# Tuning a minibinder against an MGMT family protein

A lone phenylalanine sits in a loop of the binding site, amid arginines, alanines and leucines. The target is an MGMT family protein from the PVC group of bacteria, and the binder has 63 residues.

Target: MLSGTVSHKPTAFQARVYAAVRLIPRGRVTTYKLVAQYLGCRSWRAVGQALKHNPYAFTRLAAVRRQGLVPVPCHRVIATDGTLGGFEGRRGGAALKRKRALLAAEGVRFQQGRLVDPAGLYSFTV

Starting binder: NKMTRKEAYEVLKKIFEKHKDKLKGDPDIRMLLILMMVEEAIEEGVDDEEVWELIMEVLGLNQ

All structures and binding outcomes here are computer predictions, with nothing measured.

The starting binder is the current lead until a mutant improves on it. It meets the target through helix 2 (R30, M31, L32), helix 3 (E49, W52, E53, M56) and loop residues P27, D28 and L61.

## 1. P27G and L61R

Together, P27G and L61R make predicted binding far weaker. In the current lead, P27 rests against target R26, and binder L61 covers target A104 and A105. Glycine may loosen its loop, and arginine brings charge to a nonpolar patch, but their effects cannot be separated.

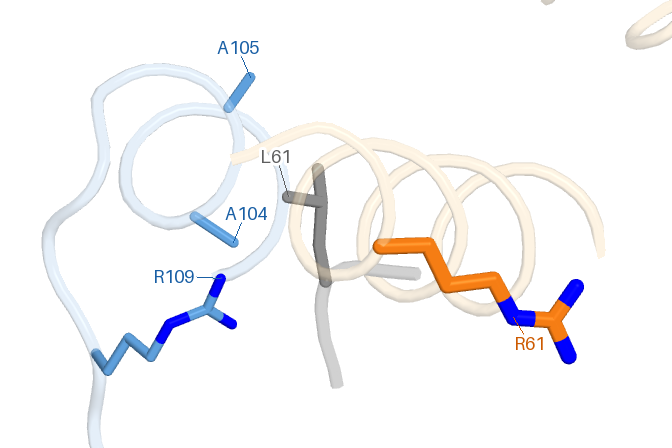
Binder L61R overlaid on the earlier pose near target A104, A105 and R109, with the old side chain gray, the new one orange and target residues blue. Dashes in these pictures mark polar contacts in a single prediction; the text counts only contacts that most of the models share.

## 2. W52M

In the W52M mutant, the modelled hold on the target is far weaker than in the current lead. The tryptophan on helix 3 lies against target K97, R98 and A101. Slimmer, more flexible methionine probably cannot replace that broad surface in this background, though the mutant has no reliable placement to inspect.

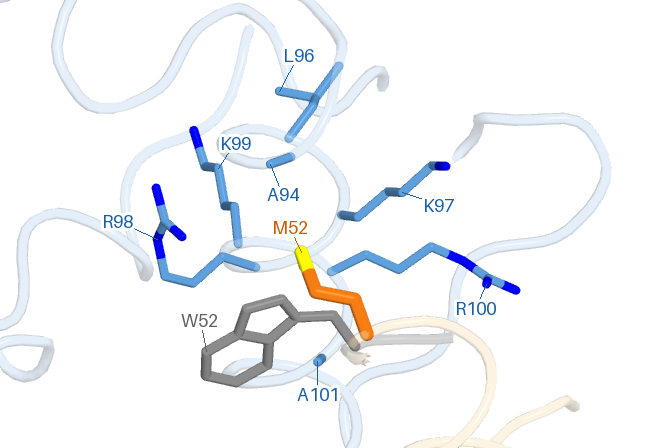
W52M overlaid on the earlier pose near target K97, R98 and A101.

## 3. L32F and L61S

Pairing L32F with L61S is predicted to be highly unfavorable for binding. L32, on helix 2, fits against target L61 and A62, where phenylalanine may be too bulky. Serine in place of the binder's own L61 would offer little cover for target A104 and A105. Either could account for the loss.

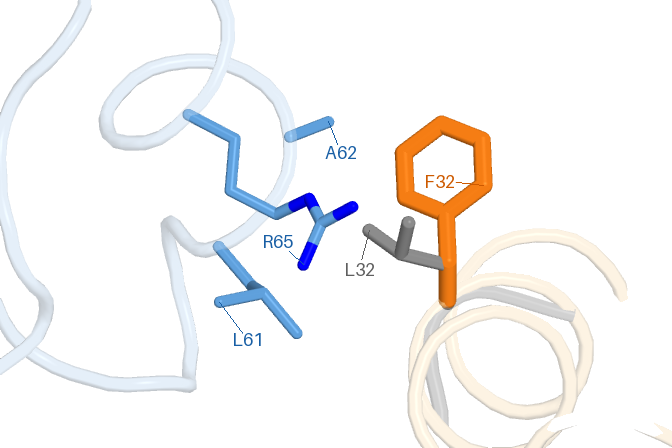
L32F overlaid on the earlier pose beside target L61, A62 and R65.

## 4. P27A, D48S and L61I

Were the binder to take on P27A, D48S and L61I, the expected result would be a large loss of binding. D48, on helix 3, only grazes target A94, while the two loop residues lean on target R26, A104 and A105. Proline's rigidity or leucine's shape may matter, but no single change can be blamed.

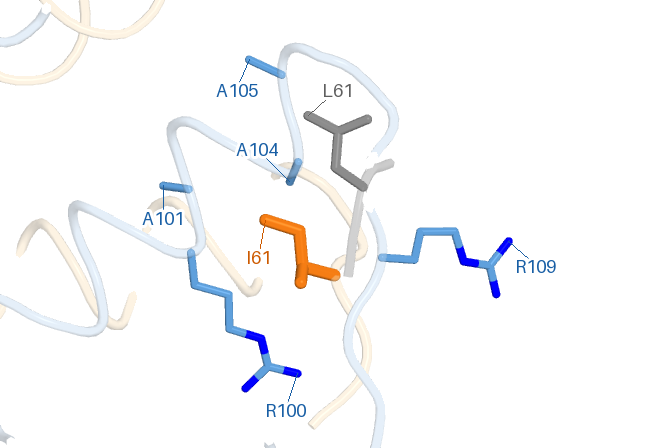
Binder L61I near target A104, A105 and R109.

## 5. M56K

Following M56K, the target is predicted to be bound far worse than by the current lead. M56 reaches from helix 3 across target R100, A101 and A104. Lysine has similar length, but its positive charge is probably unwelcome over alanines and beside an arginine. The starting binder remains the current lead.

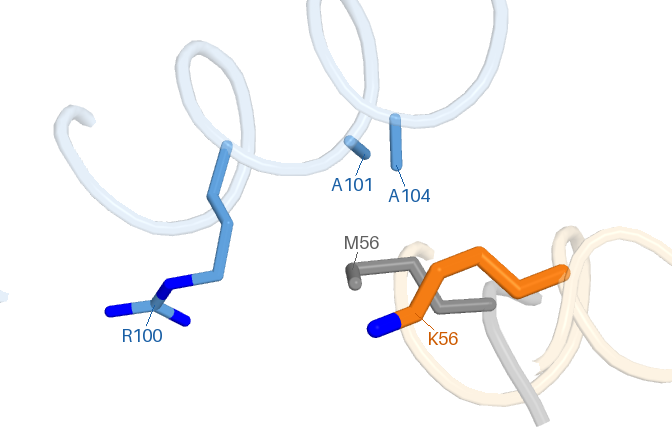
M56K beside target R100, A101 and A104.

## 6. E53D and N62D

Combining E53D and N62D strengthens computed binding to the target, and both changes enter the current lead. On helix 3, the shorter aspartate keeps glutamate's packing and salt bridge with target K97. Loop position 62 has no lasting contact before or after. Extra negative charge may suit this basic site, but the contacts do not explain the gain.

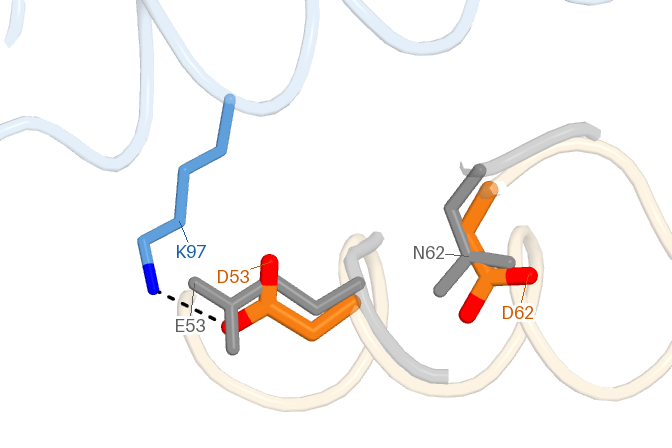
E53D and N62D, shown with target K97.

## 7. L35N, D48E and W52M

Together, L35N, D48E and W52M make predicted binding stronger, and all are carried forward. On helix 2, L35 only skims the target, whereas asparagine hydrogen-bonds to the target's F58 backbone and to R98, and rests on T59. On helix 3, position 48 still grazes target A94, and M52 keeps target K97 and R98 but gives up A101.

Elsewhere, binder D26 gains a salt bridge with target R65, D28 settles against target L61, and P27 trades packing on target R26 for a backbone hydrogen bond. Binder E49 loses its packing on target A94 and K97. The new polar contacts may offset W52M, which is costly alone in the starting binder: a change has to be judged in its context.

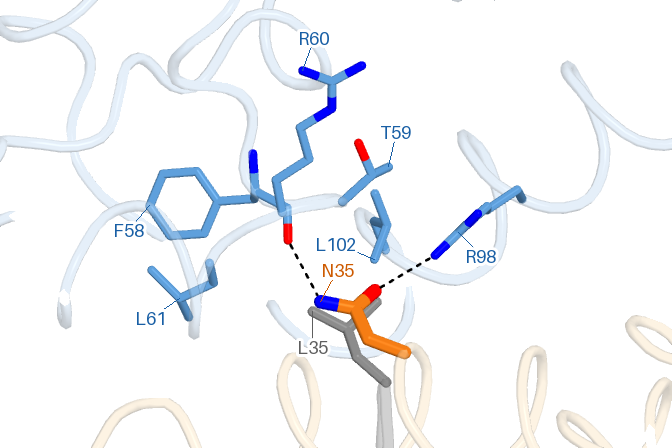
L35N among target F58, T59 and R98.

## 8. D28W, M52L and D53S

With D28W, M52L and D53S, the modelled bond with the target is far weaker than in the current lead. Loop residue D28 pairs with target R26 and R65, and D53 with target K97. Neither replacement can form a salt bridge, a likely cause, although branched leucine may also fit target K97 and R98 less well than M52.

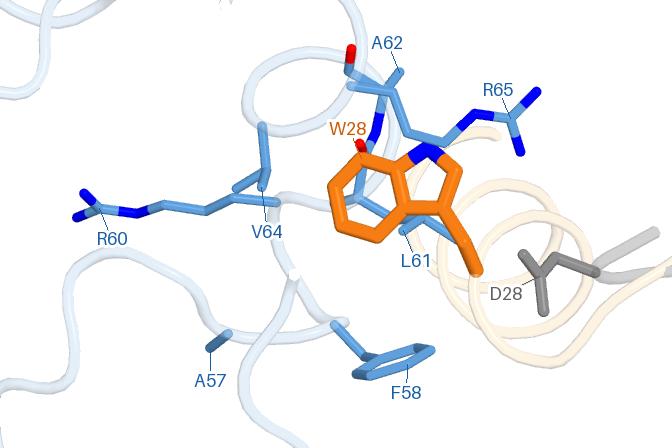
D28W overlaid on the earlier pose near target L61, A62 and R65.

## 9. M31R and N35E

M31R with N35E is computed to be very unfavorable for binding. M31 nestles among target F58, H75, L102 and E106, where arginine would probably bury a charge. Further along helix 2, glutamate lacks the amide with which N35 can donate a hydrogen bond to the target's F58 backbone. Both may contribute.

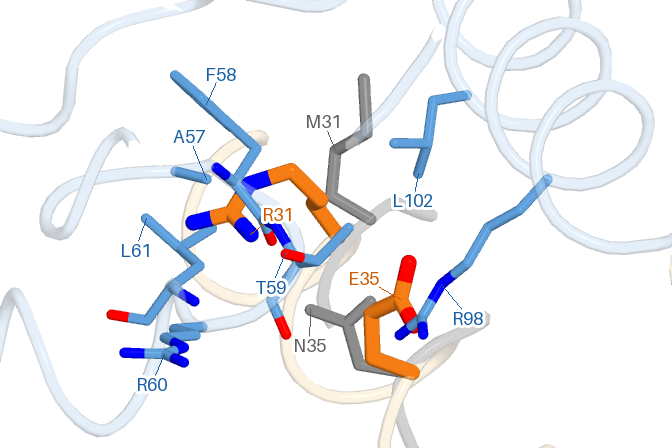
N35E and M31R overlaid on the earlier pose near target F58, T59, R98 and L102.

## 10. V58I

Were the binder to adopt V58I, predicted binding would stay about the same, so the change is not kept. Neither side chain at this helix 3 position steadily touches the target, which may explain why an extra carbon matters little. Binder E48 comes to rest on target A94 without evident benefit.

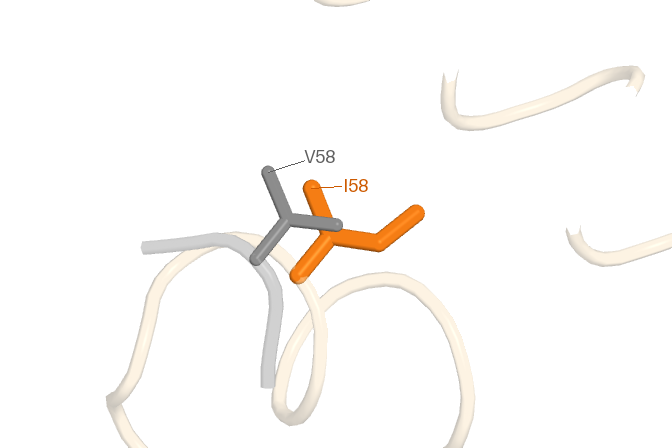
V58I, with no target residue near enough to draw.

## 11. V38A

After V38A, the target is expected to be bound better than by the current lead, which this mutant replaces. The valine on helix 2 just brushes target R98, and alanine makes no persistent contact. A smaller side chain might leave the arginine more room, but no new contact accounts for the gain.

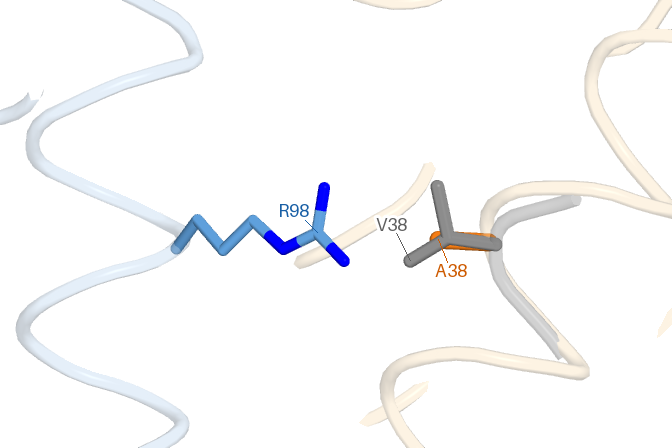
V38A near target R98.

## 12. D28R and N35G

D28R with N35G greatly weakens modelled binding. Arginine at 28 would face target R26 and R65, replacing attraction with likely repulsion. Glycine at 35 removes the side chain that holds the target's F58 backbone and may also destabilize helix 2. Their shares of the loss are unknown.

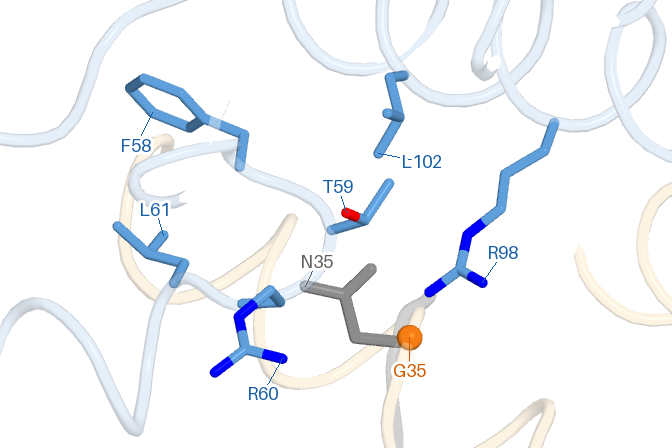
N35G overlaid on the earlier pose near target F58, T59 and R98.

## 13. V51A

V51A makes predicted binding stronger and joins the current lead. This helix 3 position has no stable target contact in either form. Nearby, however, binder E48 now packs against target A94, and E49 against target G93 and K97, while backbone hydrogen bonds from P27 to target R26 and from E49 to target K97 disappear. Alanine favors helices and may let this one settle differently.

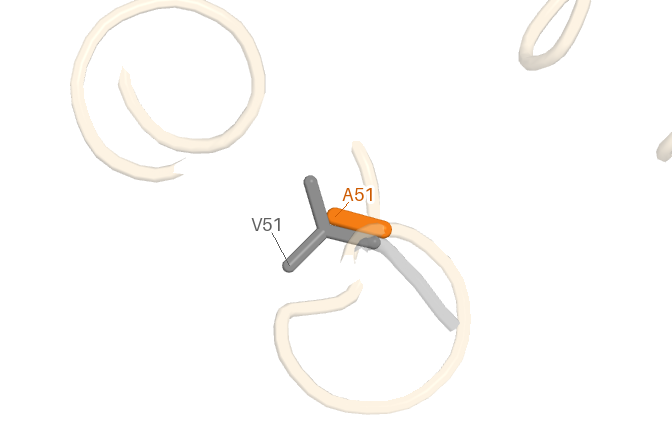
V51A, with no target residue within drawing range.

## 14. D53F

In the D53F mutant, computed binding is far weaker than in the current lead. The aspartate on helix 3 touches target K97 and pairs with its charge, which a bulky, neutral ring cannot do. Since glutamate and aspartate both serve here, and the mutant containing D53S also fares badly, this position appears to need an acid.

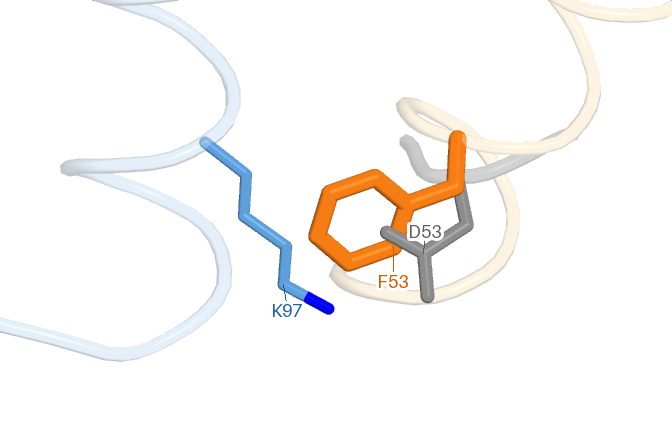
D53F overlaid on the earlier pose beside target K97.

## 15. E39D

E39D is predicted to be roughly neutral for binding and is not retained. The glutamate on helix 2 has no regular partner on the target. Aspartate forms a salt bridge with target R98, while binder E49 loses its packing on target K97. These effects may cancel, or the bridge may barely repay the cost of displacing water.

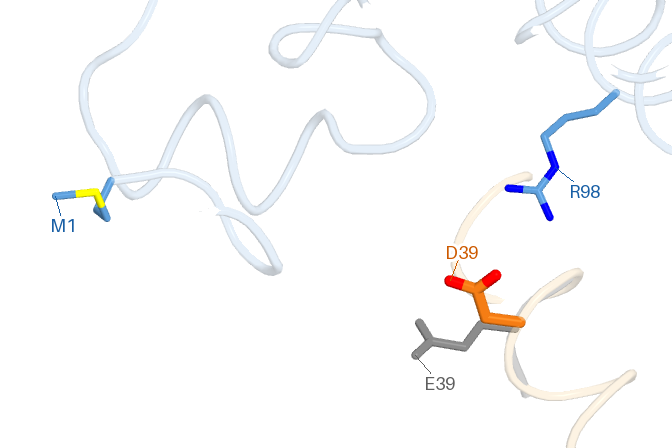
E39D with target M1 and R98.

## 16. M31K

Were the binder to take on M31K, the modelled result would be a large loss of binding. Methionine extends from helix 2 to target F58, L102 and E106. With only this residue changed, the result suggests that the nonpolar surface of F58 and L102 tolerates a charge poorly, even with a glutamate nearby.

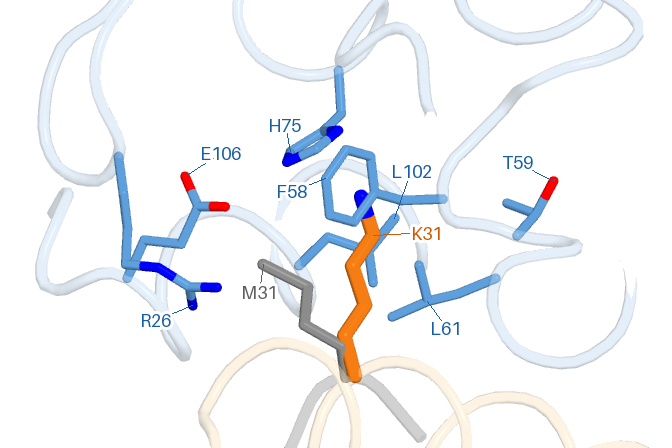
M31K overlaid on the earlier pose among target F58, H75, L102 and E106.

## 17. D28E, R30M and M31K

Following D28E, R30M and M31K, the target is predicted to be bound worse than by the current lead, which stands. E28 still touches target L61 but loses aspartate's salt bridges with R26 and R65. On helix 2, M30 barely reaches target A105, where R30 had rested.

K31 keeps methionine's packing partners and pairs with target E106, yet lies close to the like charges of target R26 and R76. The loss is smaller than with M31K alone, so the accompanying changes may help accommodate the lysine.

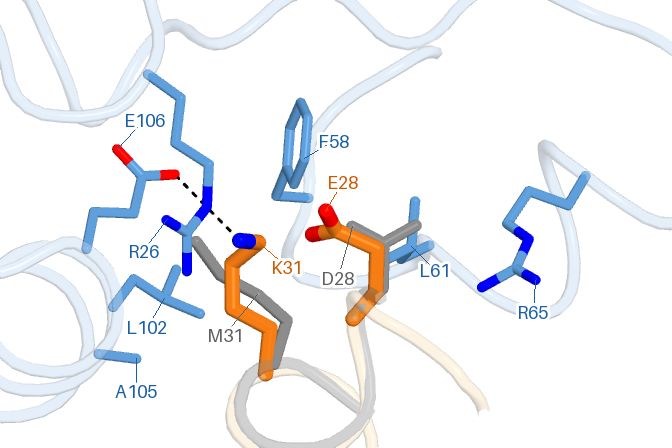
M31K and D28E near target R26, F58, R65 and E106.

## What this target wants

The best design is mutant 13, which carries L35N, V38A, D48E, V51A, W52M, E53D and N62D and is predicted to bind far better than the start.

Final binder: NKMTRKEAYEVLKKIFEKHKDKLKGDPDIRMLLINMMAEEAIEEGVDEEEAMDLIMEVLGLDQ

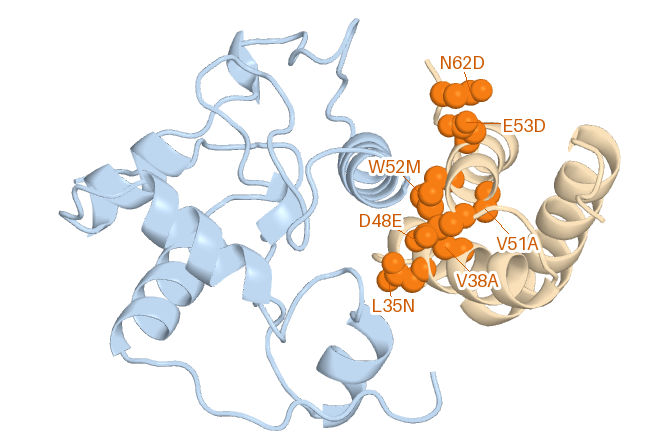
The final complex, with the target pale blue, the binder pale orange and side chains that differ from the start as orange spheres.

The predictions favor acids facing the target's basic residues: binder D53 against K97, D28 between R26 and R65, and D26 beside R65. They also favor nonpolar side chains at binder M31, against target F58 and L102, and M56, over target A101 and A104. Binder L32 and L61 add packing, and N35 offers an amide to the target's F58 backbone, although these positions, like D28, are tested only in combined changes.

Small alanines are preferred at binder positions 38 and 51, just off the contact surface. Methionine at 52 is supported only alongside other changes. The predictions argue against positive charge at 31 or 56, against removing the acids at 28 or 53, and against assuming that every added salt bridge helps.